# Substitutions in an antibody Fv designed against UPF0127 protein PYRAB11210

The target was UPF0127 protein PYRAB11210 from Pyrococcus abyssi.

Target sequence (residues cited without a prefix): MGVIINESKSVKWEGKVEIADNFIKRAFGFMLRNPGHALIFILPFETRFNATIHGFFMLKSIDVIFLDSEKTVVDVTTLRPWRIYVPKKAAKYVIEGPVGLRKVLKVEVGDKVEWIT

Starting Fv (heavy chain H: and light chain L:, each numbered sequentially): VH: QVQLVQSGAEVKKPGASVKVSCKASGYTFTSYFINWVRQAPRQGLEWMGMIDPVYGATRYAQKFKDRVTMTRDTSTSTVYMELSSLRSEDTAVYYCARPGGPNPIGGFAYWGQGTLVTVSS VL: DIVMTQTPLSLSVTPGQPASISCRSSESLVDDNGISLLYWYLHKPGQPPQLLIYLVSNLYSGVPDRFSGSGSGTDFTLKISRVEAEDVGVYYCMQYHEGRFTFGGGTKVEIK

Backbone model:
């Protein structure tokens, strides 16, 4: 069990939070393997095109929060199956979770986010 | 070095099936989708579908969905494309292709050498 | 289904002269951020297709800078600033839409 915290707004999301070690495999069954989990991907450096997400083979939409190296929100989206989304700015961290995650966290660009796994 | 090596040319009769293999080397096989593209004589390139090498999930072009089956064998780093109920119009060179990066936005950067399939009575 | 229309069907070009190839999609080719999912390939006789440009205007590694891509919405262009003998072949655009890829019909480039 873990928590994701929007420090800027003093709200949290509680649930299973996992650090995923392979951004490449994220699309292969987020819905099939870890329904209701939040996954946090740590990229090697801030990047825009290599932080691009895709919904290949997904069954349901997910909420996605992109963070820079200071854990500041730079982009937020809801990714639908078979869609591709290039983040508006470079990201170091990508948080993926069930639809509703961004609403519970009240995330907006500029917010500071932390997590406990 | 990334390599995709395909099985050899085939001659088939109408109504038969053909199964083309594509053996991958020089990279982590399970980290990239594999696509299949064909070109019939005097025609353009035509995308047939793709396969997820981890779970075997597939997405096919509508034109082929009832006749094509793509599979993989992770132990040999090999993908297969099988086309059934062959017609003379299926005479073509068949290619497997891999994206340039694990993210699919990079386009098909690596290609097999192609496999000629000839369908004739 | 998405239709990708290329014009012209063929070009005959004097060496060193520019060439321009158009690709038009029946539907817009964008991601949710407005990034167009459009690619260019060259298919030379006896070789597999080769990736030239991804995402409209980004040159793939090792592609000469005489190639450039541009466009938005449904209309895209590949330009060769100075055609050389090794540029002969058939050029294809490709787009991604909803889990599927679609190639254009091709444009043959020849040297006069």
């Amino acid at each position: 069990m873990g928590v994701i915290i929007n420090e800027s707004k003093s709200v949290k999301w509680e649930g299973k939070v996992e650090i995923a070690d392979n951004f490449i495999k994220r699309a292969f069954g987020f819905m099939l393997r870890n329904p209701g989990h939040a996954l946090i991907f740590i990229l090697p450096f801030e990047t825009r095109f290599n932080a691009t997400i895709h919904g290949f083979f997904m069954l349901k939409s997910i909420d996605v929060i992109f963070l820079d190296s200071e854990k500041t929100v730079v982009d937020v989206t809801t990714l639908r199956p078979w869609r591709i989304y290039v983040p508006k700015k470079a990201a170091k961290y990508v948080i993926e979770g069930p639809v509703g995650l961004r609403k519970v966290l009240k995330v907006e660009v500029g917010d500071k986010v932390e997590w406990i796994t | 070095q990334v390599q995709l090596v395909q099985s050899g040319a085939e001659v088939k009769k109408p109504g038969a099936s053909v199964k083309v293999s594509c053996k991958a080397s020089g990279y982590t096989f399970t980290s990239y989708f594999i696509n299949w593209v064909r070109q019939a004589p005097r025609q353009g390139l035509e995308w047939m579908g793709m396969i997820d090498p981890v779970y075997g999930a597939t997405r096919y072009a509508q034109k082929f969905k009832d006749r094509v089956t793509m599979t993989r064998d992770t132990s040999t780093s090999t993908v297969y494309m099988e086309l059934s109920s062959l017609r003379s119009e299926d005479t073509a060179v068949y290619y497997c292709a891999r994206p340039g990066g694990p993210n699919p936005i990079g386009g098909f950067a690596y290609w097999g050498q192609g496999t000629l399939v000839t369908v004739s009575s | 289904d998405i239709v990708m229309t290329q014009t012209p069907l063929s070009l005959s070009v004097t060496p060193g002269q520019p060439a321009s190839i158009s690709c038009r999609s029946s539907e817009s080719l964008v991601d949710d951020n407005g990034i167009s999912l459009l690619y260019w390939y060259l298919h030379k006789p006896g070789q597999p297709p080769q990736l030239l440009i991804y995402l409209v205007s980004n040159l793939y590694s090792g592609v000469p800078d005489r190639f450039s891509g541009s466009g938005s919405g449904t209309d895209f262009t590949l330009k060769i600033s100075r055609v050389e003998a090794e540029d002969v072949g058939v050029y294809y655009c490709m787009q991604y839409h909803e889990g599927r890829f679609t190639f254009g019909g091709g444009t043959k480039v020849e040297i006069k």

All structures and outcomes below were predicted by computer, and none was measured experimentally.

## 1. L:Leu37Phe

L:Leu37, in CDR-L1, rested against the target's Ile84. With phenylalanine there, the variant ranked slightly better and became the working design. The ring kept the Ile84 contact and may have covered that nonpolar side chain more fully. The gain came even though L:Asp31 lost Ile84 and its hydrogen bond to the Val86 backbone, and L:Asp32 lost Tyr85.

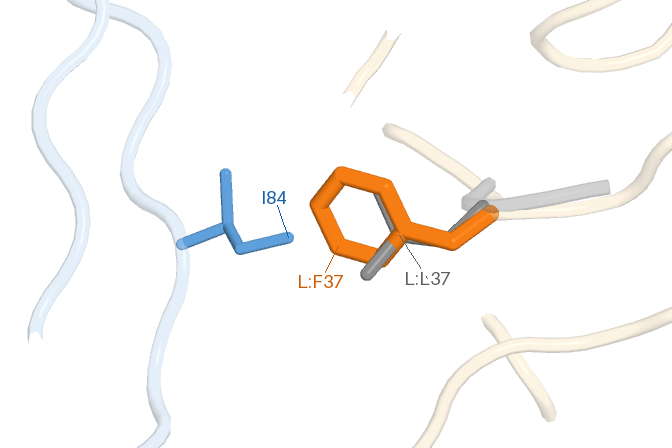
L:Leu37Phe beside Ile84, with the old side chain in gray, the new one in orange and the target in blue. Only one of the repeated predictions is pictured each time, with dashes for its possible hydrogen bonds; the discussion ignores those that don't recur across predictions.

## 2. H:Asp52Leu + H:Pro102Phe + L:Asn33Asp

H:Asp52 in CDR-H2 touched Phe57, and H:Pro102 in CDR-H3 touched Ile24. L:Asn33 in CDR-L1 lay against Tyr85 and Lys88, hydrogen bonding to Tyr85 and the Val86 backbone. The combination ranked far worse and was discarded.

The leucine met Phe28 and Met31 instead of Phe57, and the phenylalanine met Phe23. L:Asp33 lost Lys88 and the Tyr85 hydrogen bond. Unlike asparagine, a charged aspartate side chain cannot donate a hydrogen bond, which may account for part of the decline.

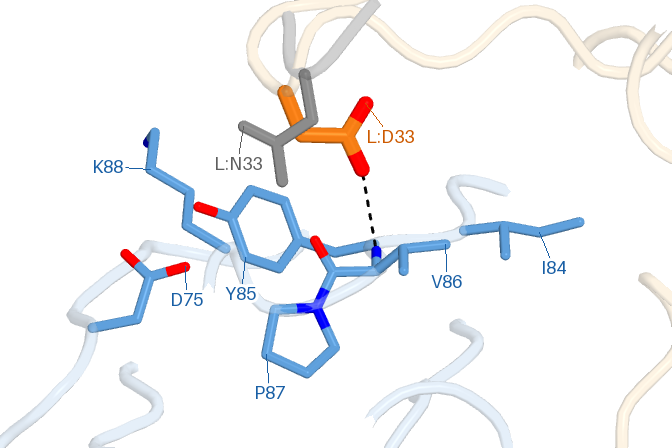
L:Asn33Asp near Tyr85, Val86 and Lys88.

## 3. H:Asp52Ser + H:Ile105Val + L:Phe101Tyr

H:Asp52 contacted Phe57, H:Ile105 in CDR-H3 sat among Phe49, Thr52 and Ile84, and L:Phe101 in CDR-L3 had no consistent partner. This variant ranked better and was carried forward. Serine and valine preserved their predecessors' contacts, the tyrosine grazed Phe56, and H:Phe33 and H:Tyr55 gained Met31. Removing a charge from nonpolar surroundings may have helped, although no substitution could be credited alone.

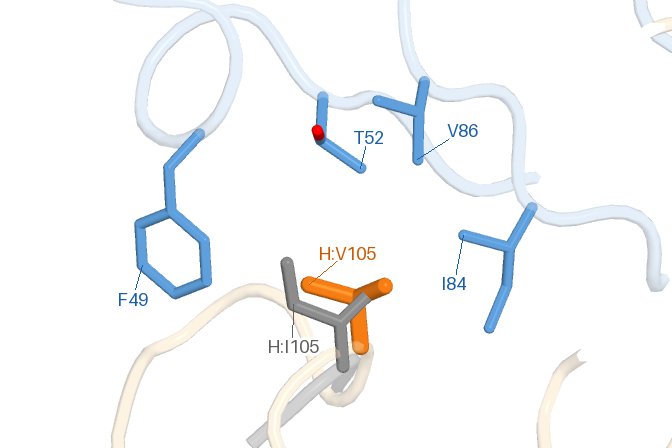
H:Ile105Val among Phe49, Thr52, Ile84 and Val86.

## 4. H:Ser31Gly + H:Val54Tyr + H:Asn103Thr

H:Ser31 in CDR-H1 touched Phe23, and H:Val54 in CDR-H2 touched Phe28. H:Asn103 in CDR-H3 contacted Thr52 and His54 and hydrogen bonded to the Thr52 backbone. The variant ranked about the same, so the working design stood.

Glycine skimmed the helix around Phe23, the tyrosine spanned Ile24 and Phe28, and threonine retained only His54. A new hydrogen bond from H:Tyr55 to the Met31 backbone may have offset the one lost at Thr52.

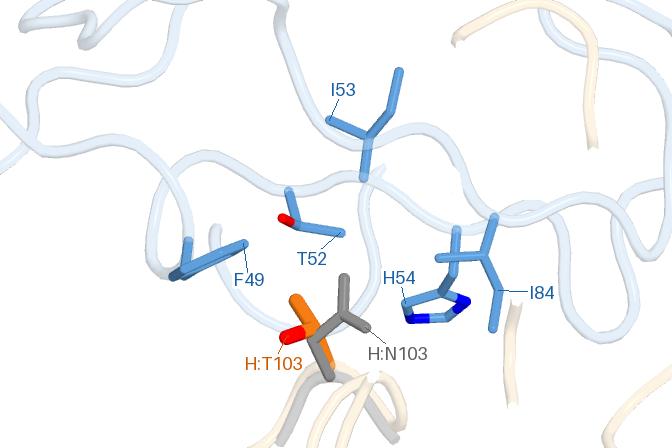
H:Asn103Thr near Phe49, Thr52 and His54.

## 5. H:Ser31Gly + H:Ser52Asp + H:Val54Tyr

The outgoing residues touched Phe23, Phe57 and Phe28, respectively. Their replacements ranked level with the working design and were not kept. Glycine again skimmed the helix, aspartate added Phe28, and tyrosine added Ile24. Meanwhile H:Phe33 lost Met31 and H:Val105 lost Phe49, so gains and losses may have cancelled.

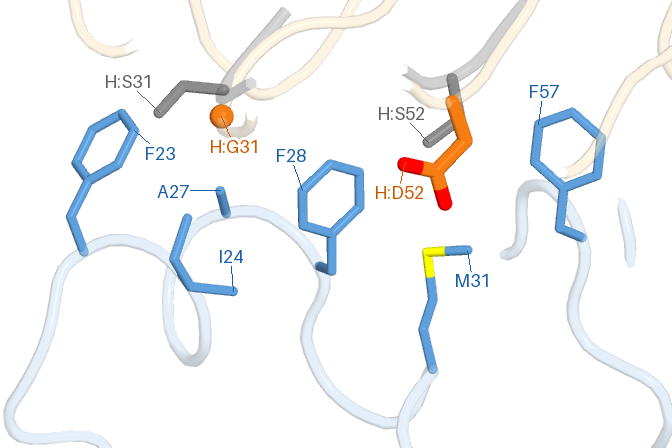
H:Ser31Gly + H:Ser52Asp with Phe23, Ile24, Phe28 and Phe57.

## 6. H:Phe33Tyr

H:Phe33 in CDR-H1 was surrounded by Met31, His54, Phe56 and Phe57. The tyrosine variant ranked worse, and phenylalanine stayed. The new ring kept those neighbors and added Phe28, but H:Met50 and H:Ser52 both lost Phe57. A hydroxyl is costly to bury without a hydrogen-bond partner, and it probably suited this largely nonpolar patch poorly.

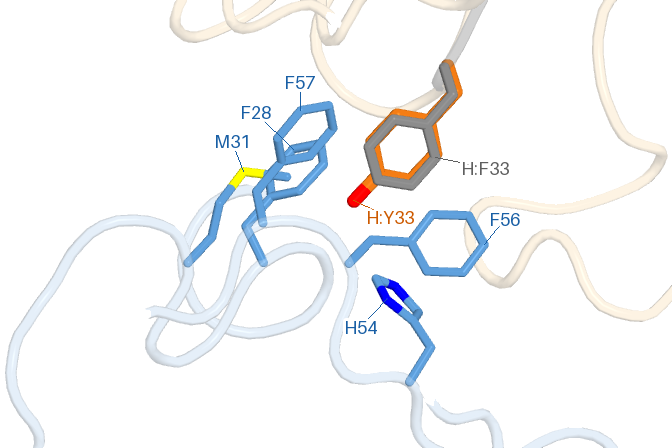
H:Phe33Tyr among Phe28, Met31, His54, Phe56 and Phe57.

## 7. H:Thr58Leu

H:Thr58 in CDR-H2 made only glancing contact with Phe57. Leucine ranked worse and was dropped. Its contact with Phe57 was equally marginal, while H:Phe33 and H:Tyr55 lost Met31 and H:Ser31 lost Phe23. The effect was probably indirect, perhaps because the beta-branched threonine had supported the local backbone shape.

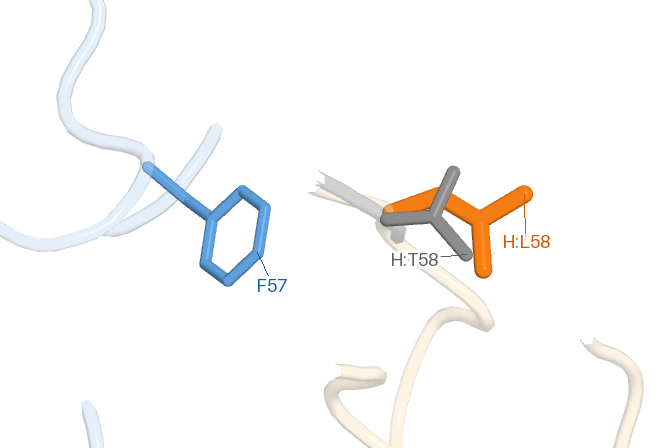
H:Thr58Leu beside Phe57.

## 8. H:Ser52His + H:Val54Leu + H:Val105Ile

H:Ser52 touched Phe57, H:Val54 touched Phe28, and H:Val105 met Phe49, Thr52 and Ile84. The ranking was essentially unchanged, as was the working design. Histidine exchanged Phe57 for Phe28 and Met31, leucine stayed on Phe28, and isoleucine lacked the Phe49 contact. The larger side chains seemed to redistribute packing without improving it.

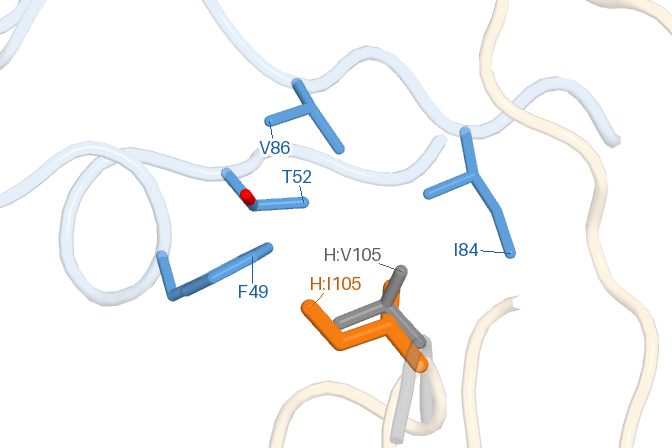
H:Val105Ile with Phe49, Thr52, Ile84 and Val86.

## 9. H:Arg59Gln

H:Arg59 in CDR-H2 lay along Phe57 and Trp82. Glutamine ranked about equally and was not adopted. It contacted the same rings, suggesting that this position contributed through side-chain packing and had little need of a positive charge.

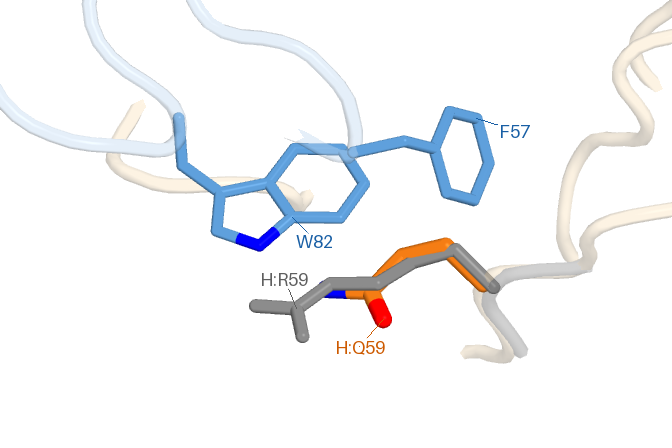
H:Arg59Gln beside Phe57 and Trp82.

## 10. H:Thr30Phe + H:Ser52Met + L:Asn33Met

H:Thr30 in CDR-H1 brushed Phe28, and H:Ser52 touched Phe57. L:Asn33 contacted Tyr85 and Lys88 and hydrogen bonded to the Val86 backbone. The result ranked far worse and was set aside.

H:Phe30 reached Ile24, and H:Met52 spread across Phe28, Met31, Leu32 and Phe57. L:Met33 lay against Tyr85 and Val86 but lost Lys88 and the backbone hydrogen bond. Leaving that backbone without its polar partner was one plausible cost, which the added nonpolar contact did not repay.

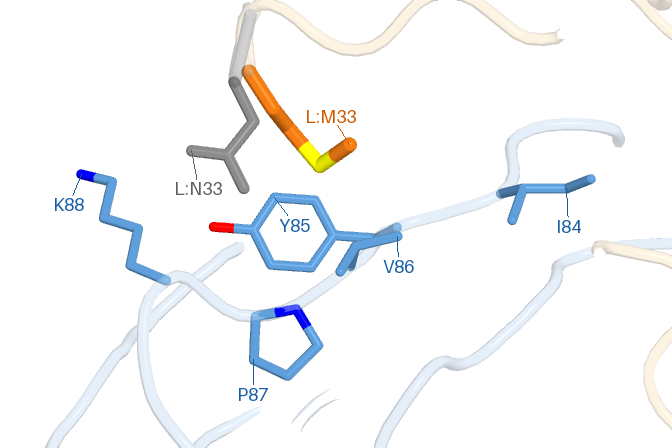
L:Asn33Met near Tyr85, Val86 and Lys88.

## 11. H:Ser52Glu + H:Val54Tyr + H:Asn103Ser

Beforehand, H:Ser52 touched Phe57, H:Val54 touched Phe28, and H:Asn103 met His54 and hydrogen bonded to the Thr52 backbone. This set ranked worse and was not retained.

Glutamate lay among Phe28, Met31 and Phe57, tyrosine added Ile24, and H:Ser103 only grazed Thr52 and His54, without the hydrogen bond. Variant 4 had tolerated both the tyrosine and the loss of that bond, so a carboxylate reaching into nonpolar surroundings was a likely, though unproven, cause.

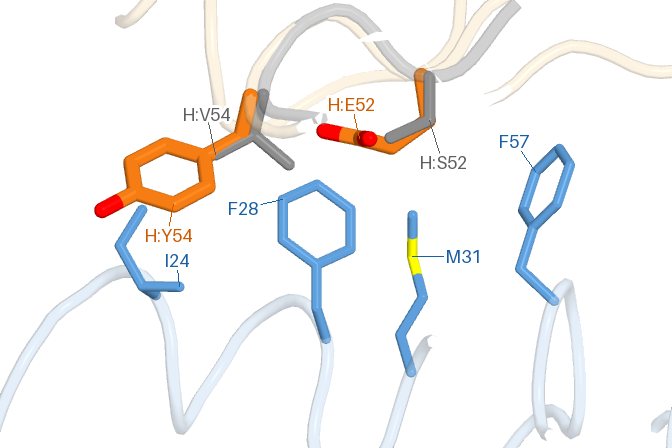
H:Ser52Glu + H:Val54Tyr with Ile24, Phe28, Met31 and Phe57.

## 12. H:Ser52Asp + L:Phe37Leu + L:Tyr101Phe

These substitutions restored starting residues where H:Ser52 touched Phe57, L:Phe37 touched Ile84 and L:Tyr101 grazed Phe56. The reversion ranked worse, leaving the working design in place.

Aspartate and leucine kept the same partners, but L:Phe101 had no consistent contact. The Fv shifted on the target, bringing H:Tyr55 to Ala27, Gly29 and the Phe30 backbone. The replaced residues may together have favored the previous orientation.

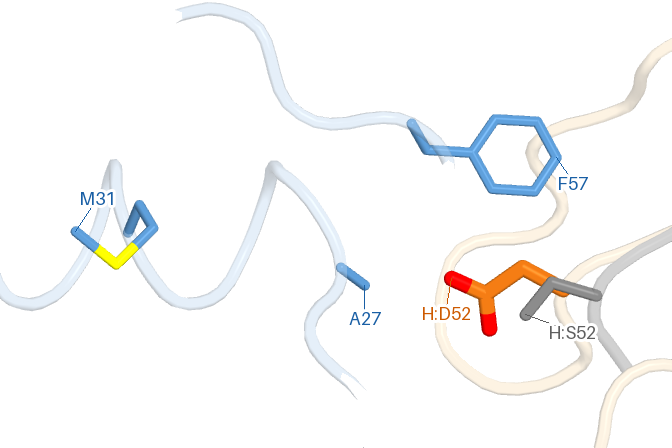
H:Ser52Asp near Ala27, Met31 and Phe57.

## 13. H:Val54Tyr + L:Arg100Gln + L:Tyr101Phe

H:Val54 touched Phe28, while in CDR-L3, L:Arg100 made no lasting contact and L:Tyr101 grazed Phe56. The variant ranked neither better nor worse and was not kept. H:Tyr54 added Ile24, glutamine remained without a partner, and L:Phe101 still brushed Phe56. The L:Tyr101 hydroxyl therefore appeared dispensable, at least in this combination.

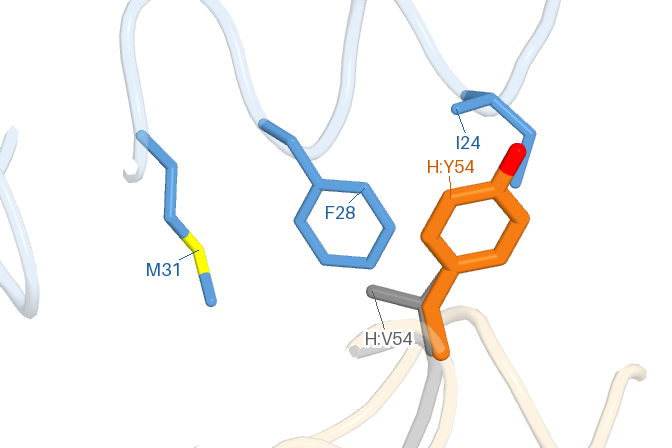
H:Val54Tyr beside Ile24, Phe28 and Met31.

## 14. H:Ser31Val + H:Met50Val + H:Pro104Phe

H:Ser31 touched Phe23, H:Met50 in CDR-H2 lay against Phe56 and Phe57, and H:Pro104 in CDR-H3 met His54 and Phe56. Together the substitutions ranked worse and were discarded.

H:Val31 contacted Phe23, Ile24 and Ala27, but the shorter H:Val50 lost Phe56 and scarcely reached Phe57. H:Phe104 kept proline's partners, while the H:Asn103 hydrogen bond moved from the Thr52 backbone to that of Phe49. Losing methionine's reach or proline's rigidity could have been responsible.

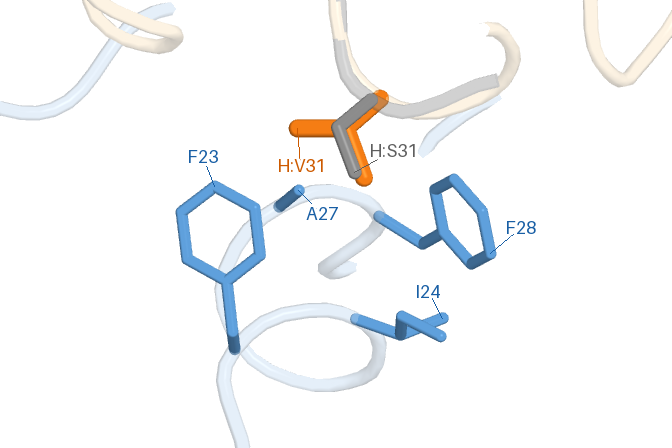
H:Ser31Val beside Phe23, Ile24, Ala27 and Phe28.

## 15. H:Met50Trp + H:Arg59Trp + L:Ile35Gln

H:Met50 contacted Phe56 and Phe57, H:Arg59 contacted Phe57 and Trp82, and L:Ile35 in CDR-L1 rested on Val86. This variant ranked far worse and went no further.

Both tryptophans retained the earlier partners, and H:Trp50 added Trp82, but H:Phe33 lost His54 and H:Ser52 lost Phe57. Glutamine only brushed Val86. The bulky rings may have crowded their neighbors, while the polar glutamine gave up a hydrophobic contact.

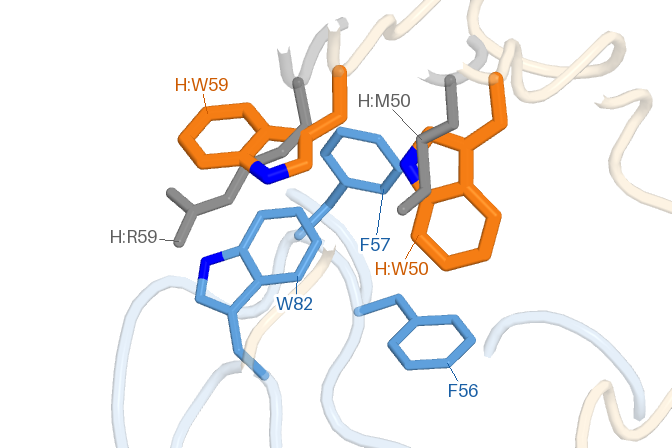
H:Met50Trp + H:Arg59Trp against Phe56, Phe57 and Trp82.

## 16. H:Ser31Gly

H:Ser31, which touched Phe23, was here replaced on its own. Glycine ranked slightly better and entered the working design. It made light contact with Phe23, Ile24, Ala27 and Phe28, and H:Met50 gained Trp82. Removing a polar side chain may have eased the fit against this nonpolar helix, a benefit small enough for other substitutions to have masked it in variants 4 and 5.

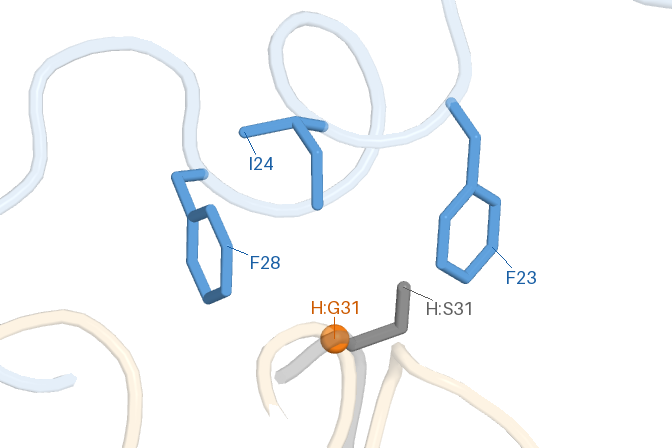
H:Ser31Gly beside Phe23, Ile24 and Phe28.

## 17. H:Val54Gly + L:His97Ser + L:Arg100Gln

H:Val54 touched Phe28, whereas L:His97 and L:Arg100 in CDR-L3 had no consistent target partners. Ranking slightly better, this variant became the working design.

Glycine hardly reached Phe28, but the adjacent H:Tyr55 settled against that ring and hydrogen bonded to the Met31 backbone. Glycine's flexibility may have permitted this arrangement. The new light-chain residues also lacked partners, although an indirect contribution could not be excluded.

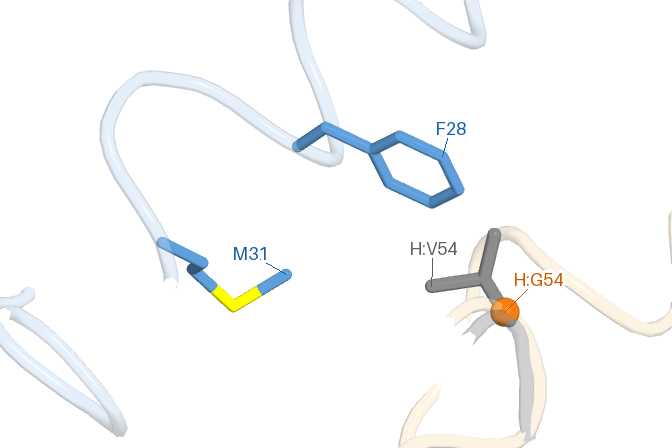
H:Val54Gly near Phe28 and Met31.

## 18. H:Thr30Trp + H:Ala57Phe + L:Phe37Tyr

H:Thr30 skimmed Ile24 and Phe28, H:Ala57 in CDR-H2 touched the target's Phe57, and L:Phe37 touched Ile84. The new combination ranked far worse and was rejected.

H:Trp30 covered Phe23, Ile24 and Phe28, H:Phe57 added Leu32, and L:Tyr37 hydrogen bonded to the Ile84 backbone. However, H:Tyr55 lost Leu32 and its bond to Met31. The added bulk may have displaced interactions that fitted better than the new ones.

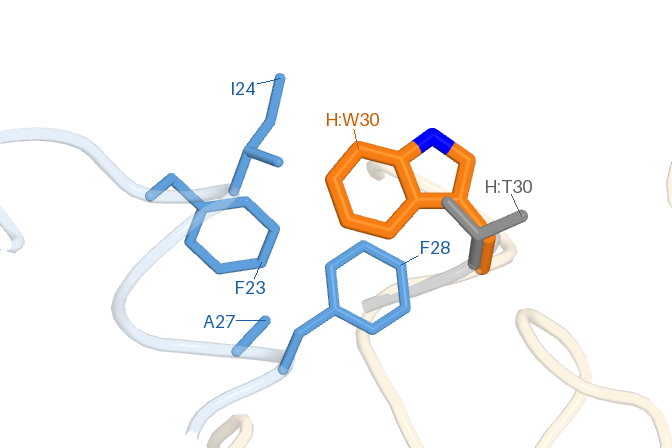
H:Thr30Trp beside Phe23, Ile24, Ala27 and Phe28.

## 19. H:Thr28Ile + H:Tyr32Leu + L:Gly99Ile

H:Thr28 and H:Tyr32 in CDR-H1 both contacted Phe23, and L:Gly99 in CDR-L3 grazed Trp82. The variant ranked far worse, and the working design was retained. The Fv could not be placed reliably on the target, so no new contacts could be assigned. Disturbed packing around Phe23 and strain from replacing a loop glycine were both possible, but speculative.

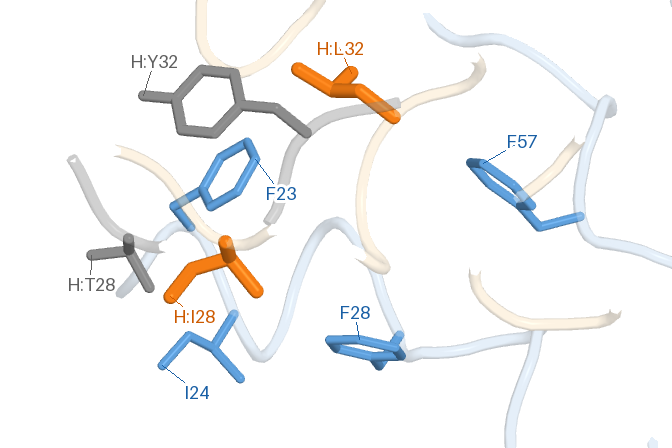
H:Thr28Ile + H:Tyr32Leu with Phe23, Ile24, Phe28 and Phe57.

## The final design

Variant 17 was the best overall and ranked far better than the starting Fv in predicted binding, with a confidently modelled interface. It carried H:Ser31Gly + H:Asp52Ser + H:Val54Gly + H:Ile105Val + L:Leu37Phe + L:His97Ser + L:Arg100Gln + L:Phe101Tyr.

Final sequence: VH: QVQLVQSGAEVKKPGASVKVSCKASGYTFTGYFINWVRQAPRQGLEWMGMISPGYGATRYAQKFKDRVTMTRDTSTSTVYMELSSLRSEDTAVYYCARPGGPNPVGGFAYWGQGTLVTVSS VL: DIVMTQTPLSLSVTPGQPASISCRSSESLVDDNGISFLYWYLHKPGQPPQLLIYLVSNLYSGVPDRFSGSGSGTDFTLKISRVEAEDVGVYYCMQYSEGQYTFGGGTKVEIK

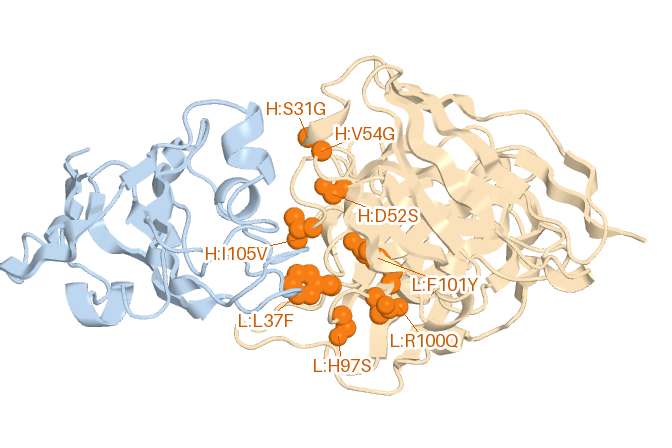
The whole final complex, with the target in pale blue, the binder in pale orange and side chains that differ from the start as orange spheres.

## What the predictions favored against this target

At the largely aromatic surface formed by Met31, His54, Phe56, Phe57 and Trp82, the predictions favored close, mostly nonpolar packing from H:Phe33, H:Met50, H:Ala57 and H:Pro104. Either arginine or glutamine served at H:59. Serine was retained at H:52, where histidine and aspartate were tolerated in some combinations, while leucine, methionine and glutamate appeared only in variants that ranked lower.

Along the helix from Phe23 to Phe28, the preferred design paired glycines at H:31 and H:54 with packing from H:Thr28, H:Tyr32, H:Tyr55 and H:Pro102. Around Ile84 and Val86 it placed the hydrophobic L:Phe37, L:Ile35 and H:Val105. Its polar anchors were hydrogen bonds to the target backbone, from L:Asn33 to Val86, L:Tyr96 to Trp82, H:Asn103 to Thr52 and H:Tyr55 to Met31, along with a salt bridge from L:Glu98 to Arg83.

Single substitutions argued against tyrosine at H:33 and leucine at H:58. Combined substitutions argued, less specifically, against replacing L:Asn33, H:Met50 or the CDR-H3 prolines, against large aromatics at H:30, H:57 and H:59, and against changing H:Thr28, H:Tyr32 and L:Gly99 together. Overall, the predictions favored preserving the nonpolar core and its polar anchors while trimming nearby side chains, and they seldom rewarded added bulk.